# Editing a minibinder against a plant leucine-rich repeat protein

The target was a leucine-rich repeat-containing N-terminal plant-type domain-containing protein from flowering plants, and the binder was a 79-residue minibinder.

Target sequence: MGAQHCWVMILILGFLFQARLLNSQNFACNPKDLTALQDFMGNLTTEFEGWTANSVADCCEWEGITCEPPSSGRVIKLELPRKRLSGILSDSLAGLDQLTTLNLSHNFLKGSLPMSLFHLPNLELLDLSDNDFFGTIPESIDLPSIQIVEISSNFLNGSLPSDTHTQYIYIYIYVNS

Starting design: MKKSEEYVEGILIDIEYYTERDGDDLYLYVNLHAPEDPSRPGSREVYVDLRNRIKSESEEDEYAEYLIEIGIHIILNLA

The two are predicted to dock like this:
Amino acid sequence: MGAQHCWVMILILGFLFQARLLNSQNFACNPKDLTALQDFMGNLTTEFEGWTANSVADCCEWEGITCEPPSSGRVIKLELPRKRLSGILSDSLAGLDQLTTLNLSHNFLKGSLPMSLFHLPNLELLDLSDNDFFGTIPESIDLPSIQIVEISSNFLNGSLPSDTHTQYIYIYIYVNS
Amino acid sequence: MKKSEEYVEGILIDIEYYTERDGDDLYLYVNLHAPEDPSRPGSREVYVDLRNRIKSESEEDEYAEYLIEIGIHIILNLA
């Protein structure tokens, strides 16, 4: 075995090591978190440019995303207030099961409040205020870590059964633990 | 301002409601408070504040009853 074979193997291992480091950064986003974020984006009726420019890159670097640890971690915060988001908020964001903060306030999201978001075990802050959500408060709520829920300024059922007009209910919830 | 206490499914709930006018608009405020229960380990103190615009003060009690029902539902799930 000549010195050239050893040198070539060293170069090949060096390239493979660098390719592993690059792939590690490209796959830093947990597959479950990535799937949840992709489905959330897919239910929007407008493209959010902050994510489309990096849709295959590390989701921990996406606008509004915070991971713990900051790279190669799990998504713990999703914060996209005042982004003119439109569409339906699906149950798939519940796949972010390490989420502590969800803030989608001041957008144009519509449909019912997804019940699964009211069953996130680590959620501390939920802000869906100032959107176009309608319907009722979820029948089942299990938020063991929750501190603040803000769902005001939507079209949630505040109308009496005899009233033909939908009225806005402001709801603020504080839990002292 | 109207105040009451309710005991629902073993949870004490303090309730108050009142109306206030802001310009031409009349608002009903409903505030619920479930204190931490020291006899139940793991119980949590919960505040629920609800507000709704109403057409007249004659609607206060009917709308308050409805908002109180919503607030109690929330407390029963969180307290």
């Amino acid at each position: 075995m000549g010195a050239q074979h050893c040198w070539v193997m060293i170069l090949i291992l060096g390239f493979l090591f660098q390719a592993r480091l690059l792939n590690s950064q490209n796959f830093a986003c947990n597959p479950k978190d990535l799937t949840a974020l992709q489905d959330f984006m897919g239910n929007l009726t407008t493209e959010f440019e902050g994510w489309t420019a990096n849709s295959v890159a590390d989701c921990c670097e996406w606008e509004g995303i915070t991971c713990e640890p900051p790279s190669s971690g799990r998504v713990i915060k999703l914060e996209l207030p005042r982004k003119r988001l439109s569409g339906i908020l699906s149950d798939s964001l519940a796949g972010l099961d390490q989420l502590t903060t969800l803030n989608l306030s001041h957008n144009f999201l519509k449909g019912s409040l997804p019940m699964s978001l009211f069953h996130l075990p680590n959620l501390e802050l939920l802000d869906l205020s100032d959107n176009d959500f309608f319907g009722t408060i979820p029948e089942s709520i299990d938020l063991p870590s929750i501190q603040i829920v803000e769902i005001s300024s939507n079209f949630l059922n505040g109308s009496l059964p005899s009233d033909t007009h939908t009225q806005y209910i402001y709801i603020y919830i504080y839990v002292n633990s | 301002m109207k105040k009451s206490e309710e005991y629902v499914e073993g949870i004490l709930i303090d309730i108050e409601y009142y109306t206030e006018r802001d310009g031409d608009d009349l608002y009903l405020y409903v505030n619920l408070h479930a204190p931490e229960d020291p006899s139940r380990p793991g119980s949590r103190e919960v505040y629920v504040d609800l507000r709704n615009r109403i057409k007249s003060e004659s609607e206060e009690d009917e709308y308050a009853e409805y908002l109180i029902e919503i607030g109690i539902h929330i407390i029963l799930n969180l307290a």

All structures and effects on binding below were computed, and none was measured. Residues numbered above 100 belong to the target and the rest to the binder.

In the starting model, the binder's fourth strand paired with the target's strand from Tyr170 to Asn176. The binder's helix lay against that strand's isoleucines and the loops around Ile141 and Leu160. Each trial edited the best design so far, called the parent sequence.

## Trial 1

Tyrosine was put in place of Leu78, a helix residue resting on the target's Ile141. According to the structural model, this sharply decreased binding. No reliable complex emerged, perhaps because the larger, polar-tipped ring did not fit this hydrophobic site.

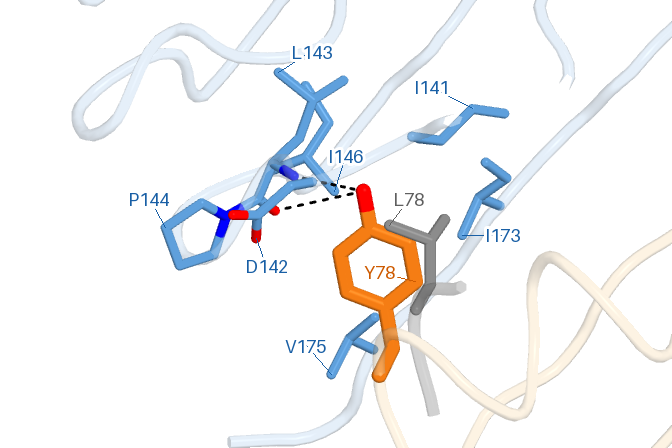
Tyrosine in place of Leu78 near the target's Ile141 and Ile146, with the old side chain gray, the new one orange and target residues blue. Throughout, dashed lines are the polar contacts of just the one model drawn; some don't hold up in repeat predictions, and the text doesn't count them.

## Trial 2

Phenylalanine went in place of Val46 and histidine in place of Tyr47, strand residues touching the target's Val175 and Tyr174, respectively. The pair presumably made the binder far inferior to the parent sequence. Its placement became uncertain; crowding by phenylalanine was plausible, but neither edit was tested alone.

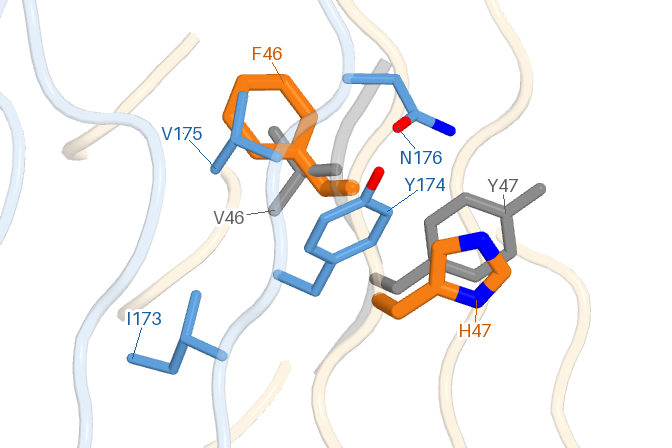
Phenylalanine in place of Val46 and histidine in place of Tyr47, beside the target's Tyr174 and Val175.

## Trial 3

Tryptophan was put in place of Ile74, which met the target's Ile173 from the helix. Engagement was likely impaired. The ring also reached Phe118, Ile137, Ile141 and Val149, while the binder's Leu78 shifted from Ile141 to Ile146 and Val175. Its bulk may have displaced the helix, offsetting the extra contact.

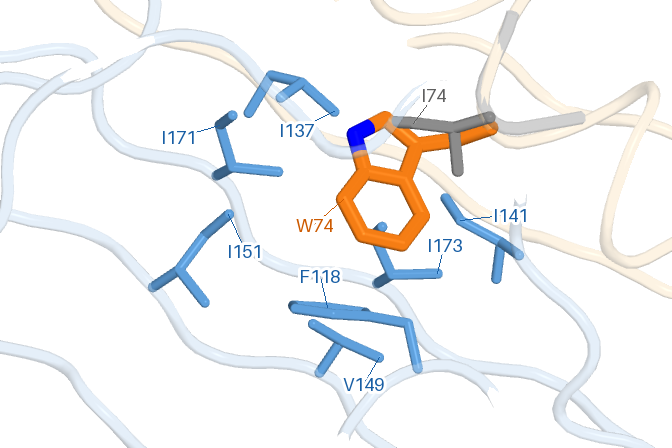
Tryptophan in place of Ile74 among the target's Phe118, Ile137, Ile141 and Ile173.

## Trial 4

Phenylalanine went in place of Tyr47, which lay against the target's Tyr174 and shared backbone hydrogen bonds with it. The variant seemed, in the model, to bind about as strongly as the parent sequence. Both interactions survived, suggesting that the hydroxyl was dispensable. The edit was not kept.

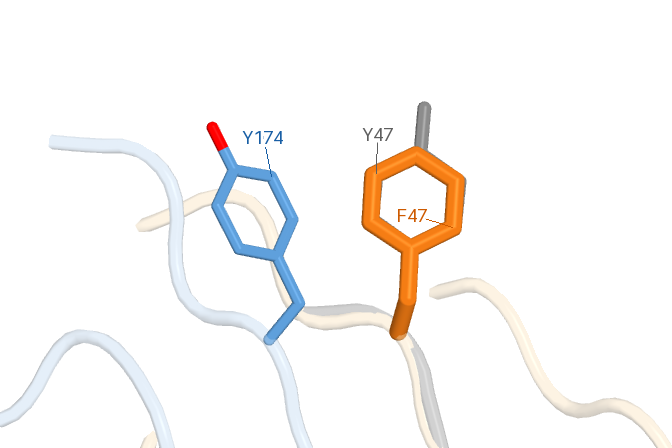
Phenylalanine in place of Tyr47 beside the target's Tyr174.

## Trial 5

Phenylalanine went in place of Arg44, a loop residue hydrogen-bonded to the target's backbone at Leu143 and Pro144. Lysine went in place of Tyr66, which covered target residues Gly158 to Leu160. The predicted interaction was greatly weakened, with no dependable binding arrangement. Losing either arginine's hydrogen bond donors or tyrosine's broad ring could have been responsible.

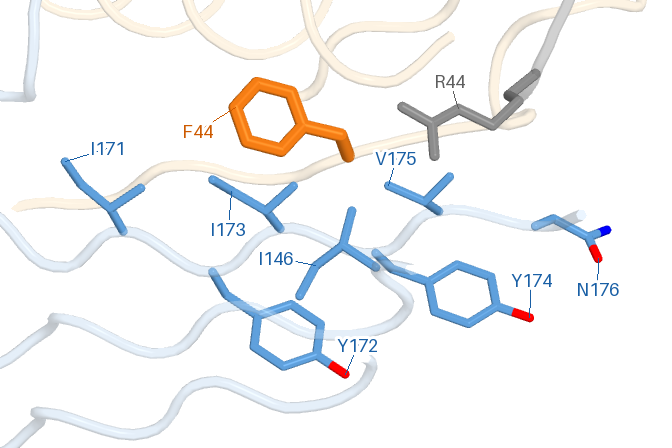
Phenylalanine in place of Arg44, overlaid on the parent's pose near the target's Ile146 and Val175.

## Trial 6

Alanine went in place of Asp49, whose backbone paired with the target's Tyr172, and glutamine in place of Asn77, which touched Ile141 and hydrogen-bonded to its backbone. The computed verdict was improvement, and both edits entered the parent sequence.

Ala49 preserved the pairing. Gln77 retained the Ile141 contacts, touched Ser140 and bonded to the backbone of Glu139, although the binder's His73 lost its hold on that loop. Glutamine's longer reach or removal of aspartate's charge may have helped; the trial could not separate them.

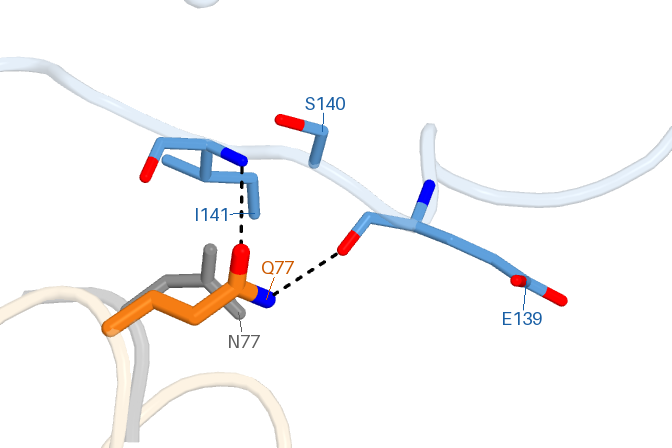
Glutamine in place of Asn77 beside the target's Glu139, Ser140 and Ile141.

## Trial 7

Isoleucine went in place of Tyr7, a first-strand residue without steady target contact, and aspartate in place of Tyr47, the partner of the target's Tyr174. The model left binding essentially unaffected, and the parent sequence stood. Asp47 lost the side-chain contact but kept the backbone pairing, which was probably what mattered here.

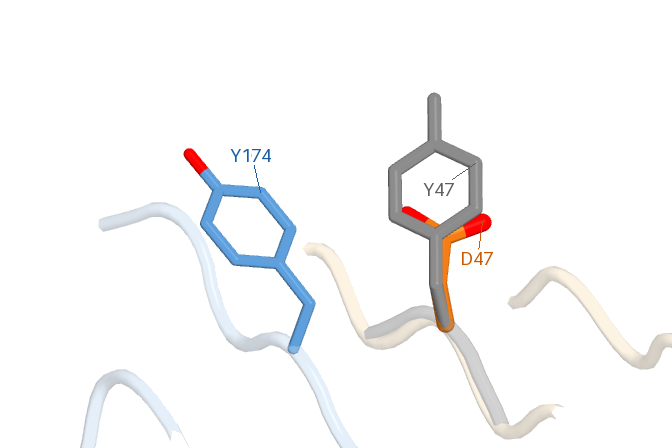
Aspartate in place of Tyr47 opposite the target's Tyr174.

## Trial 8

Threonine went in place of Glu62 and asparagine in place of Leu67, helix residues touching the target's Leu160 and Ile169, respectively. Binding was presumably far inferior to that of the parent sequence. The model could not settle on a complex. A polar amide would suit Ile169 poorly, though threonine might also have disturbed the helix.

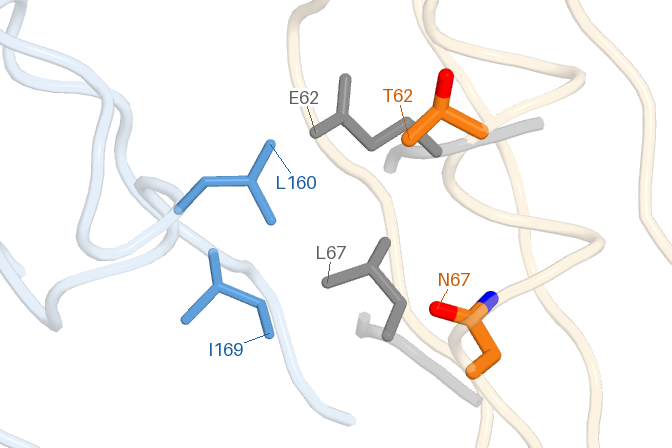
Threonine in place of Glu62 and asparagine in place of Leu67, overlaid on the parent's pose near the target's Leu160 and Ile169.

## Trial 9

Valine went in place of Arg51, which paired with and leaned on the target's Tyr170, and tyrosine in place of Asn52, which bonded to the backbone of Gly158. Engagement was predicted to be severely impaired. Val51 kept the Tyr170 interactions, while Tyr52 traded the Gly158 bond for one to Gln167 and touched several neighbors, including Leu160. The binder's Glu62 lost Leu160, hinting at crowding, but the contacts did not explain so large a drop.

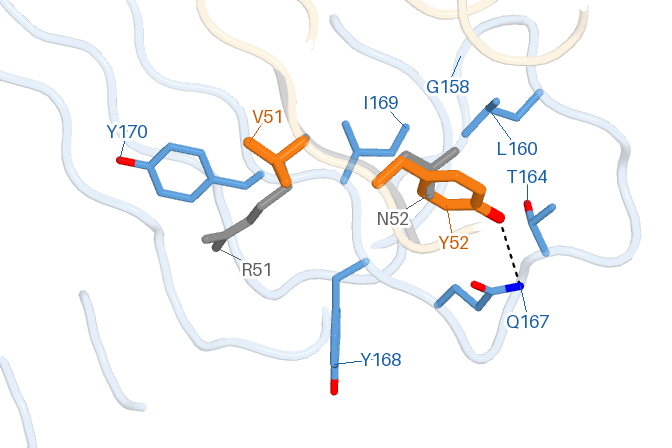
Valine in place of Arg51 and tyrosine in place of Asn52, near the target's Leu160, Gln167 and Tyr170.

## Trial 10

Glutamate was put in place of Val46, which sat against the target's Val175. The modelled variant seemed to bind less strongly than the parent sequence. Glu46 still touched Val175, so the likely cost was holding a charge against a nonpolar surface.

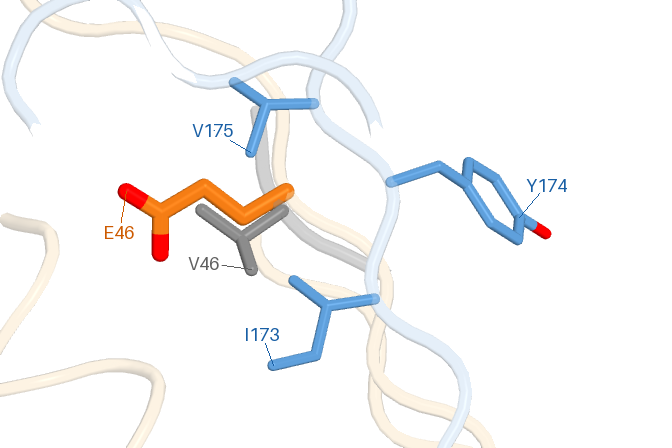
Glutamate in place of Val46 near the target's Ile173 and Val175.

## Trial 11

Tryptophan went in place of Tyr47, opposite the target's Tyr174, and arginine in place of Tyr63, which touched Ser159 and Leu160 and hydrogen-bonded to Leu160 and Asp163. The predicted interaction was weakened. Trp47 kept its contacts, whereas Arg63 exchanged the tyrosine's for a bond to Gln167. Since position 47 had tolerated other side chains, losing Tyr63 was the likelier cause, though unproven.

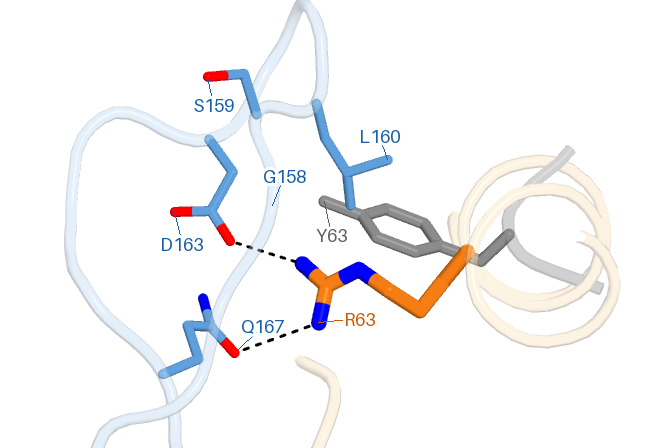
Arginine in place of Tyr63 near the target's Leu160, Asp163 and Gln167.

## Trial 12

Isoleucine was put in place of Glu5, a first-strand residue lacking steady contact with the target. The computed verdict was no appreciable change, and the edit was dropped. Ile5 also stayed clear of the target, which probably explained the indifference.

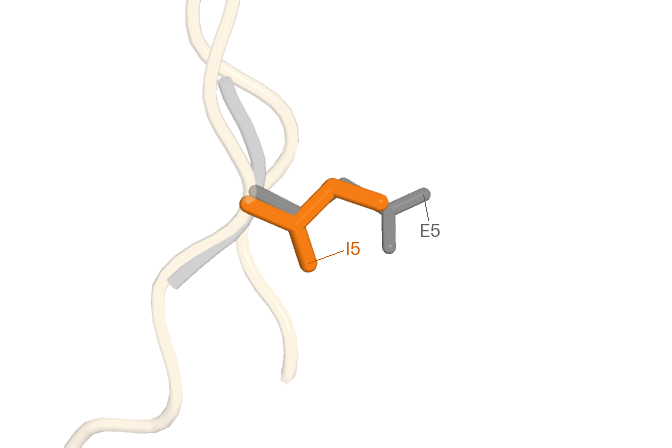
Isoleucine in place of Glu5, with no target residue near enough to draw.

## Trial 13

Proline was put in place of Ile70, a helix residue that only grazed the target's Ile169. According to the model, binding decreased greatly, and no trustworthy complex formed. Proline lacks the amide hydrogen needed within a helix, so it probably distorted the support for neighboring contacts.

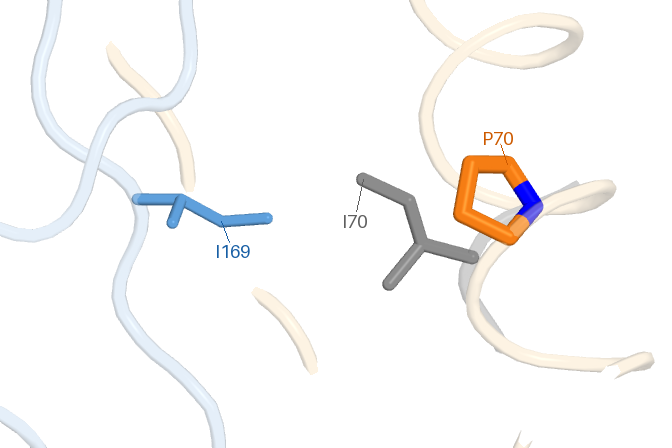
Proline in place of Ile70, overlaid on the parent's pose near the target's Ile169.

## Trial 14

Isoleucine was put in place of Leu50, a strand residue nestled against the target's Ile169 and Ile171. This presumably made the binder far inferior to the parent sequence. Ile50 reached only Ile171, and the binder's Leu67 also lost Ile169. Branching nearer the backbone may have upset the fit between strand, helix and target.

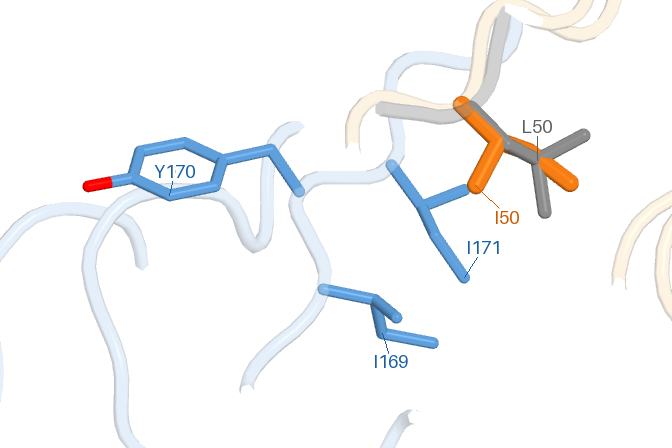
Isoleucine in place of Leu50 beside the target's Ile169 and Ile171.

## Trial 15

Arginine went in place of Leu50, beside the target's Ile169 and Ile171, and lysine in place of Glu62, beside Leu160. Engagement was likely much impaired, and the binder found no convincing position. Burying arginine among isoleucines would be costly, but the charge reversal at position 62 could have contributed.

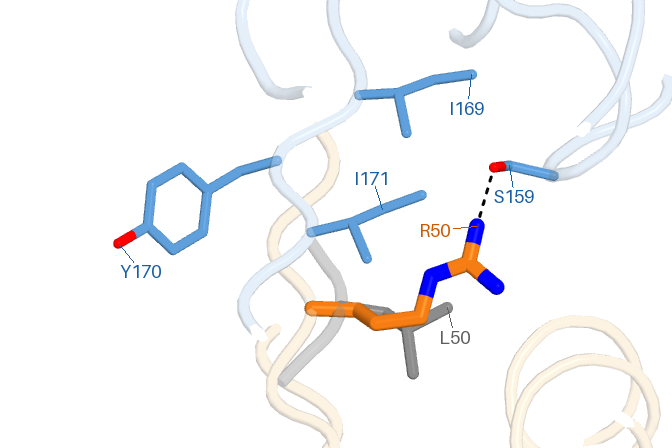
Arginine in place of Leu50 near the target's Ile169 and Ile171.

## Trial 16

Threonine was put in place of Asn52, the strand residue bonded to the target's backbone at Gly158. The variant was predicted to bind much more strongly and became the parent sequence. Thr52 bonded instead to Gln167 and the backbone of Tyr168, and the binder's Arg53 gained a backbone hydrogen bond to Gln167. Small and strand-favoring, threonine probably extended the pairing without the bulk of the tyrosine tried earlier.

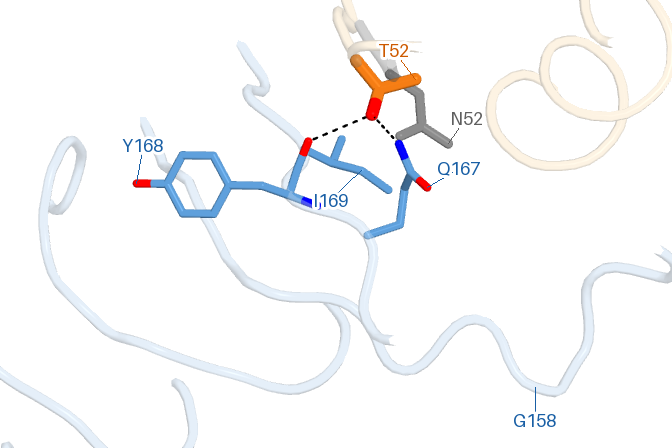
Threonine in place of Asn52 near the target's Gly158, Gln167 and Tyr168.

## Trial 17

Glutamine went in place of Leu50, now touching only the target's Ile171, and tryptophan in place of Tyr66, now against Leu160 and Ile169. The predicted interaction was preserved, and neither edit was kept. Gln50 still met Ile171, while Trp66 contacted Phe155, Asn157, Gln167 and Ile169. Glutamine, like leucine, is unbranched near the backbone and may have fitted, or tryptophan may have offset a loss.

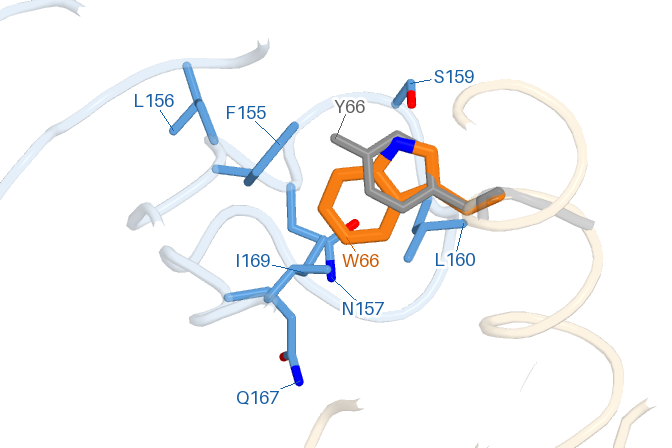
Glutamine in place of Leu50 and tryptophan in place of Tyr66, with the close-up on Trp66 near the target's Phe155 and Ile169.

## The best design and what the target wants

The best design came from trial 16, with alanine in place of Asp49, threonine in place of Asn52 and glutamine in place of Asn77. It was predicted to bind far better than the start, with a confidently modelled interface.

Final sequence: MKKSEEYVEGILIDIEYYTERDGDDLYLYVNLHAPEDPSRPGSREVYVALRTRIKSESEEDEYAEYLIEIGIHIILQLA

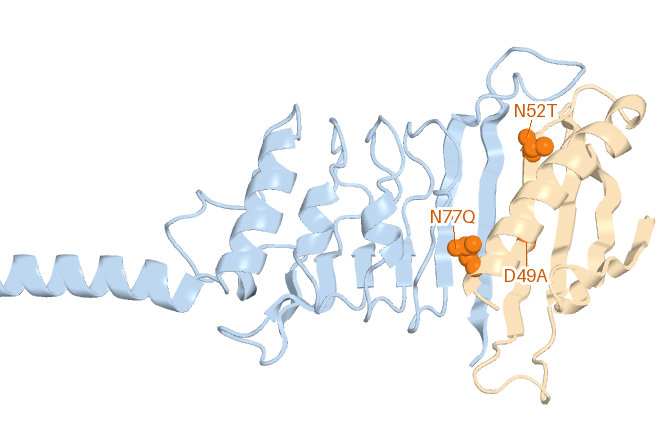
The final complex, with the target pale blue, the binder pale orange and side chains differing from the start as orange spheres.

The predictions favored a binder strand paired along the target's Gln167 to Asn176. Binder positions 47 and 49 contributed mainly through their backbones and accepted different side chains. Compact hydrophobic residues at 46, 48, 50, 67, 74 and 78 covered the target's Val175 and isoleucines, with leucine preferred over isoleucine at 50.

Around this core, the models favored threonine at 52 and retained backbone-binding polar side chains at 44 and 77 and aromatic rings at 63 and 66, although evidence for the latter four positions came from paired edits. They disfavored large rings at 74 and 78, a negative charge at 46 and proline within the helix. Touching more of the target did not by itself improve predicted binding.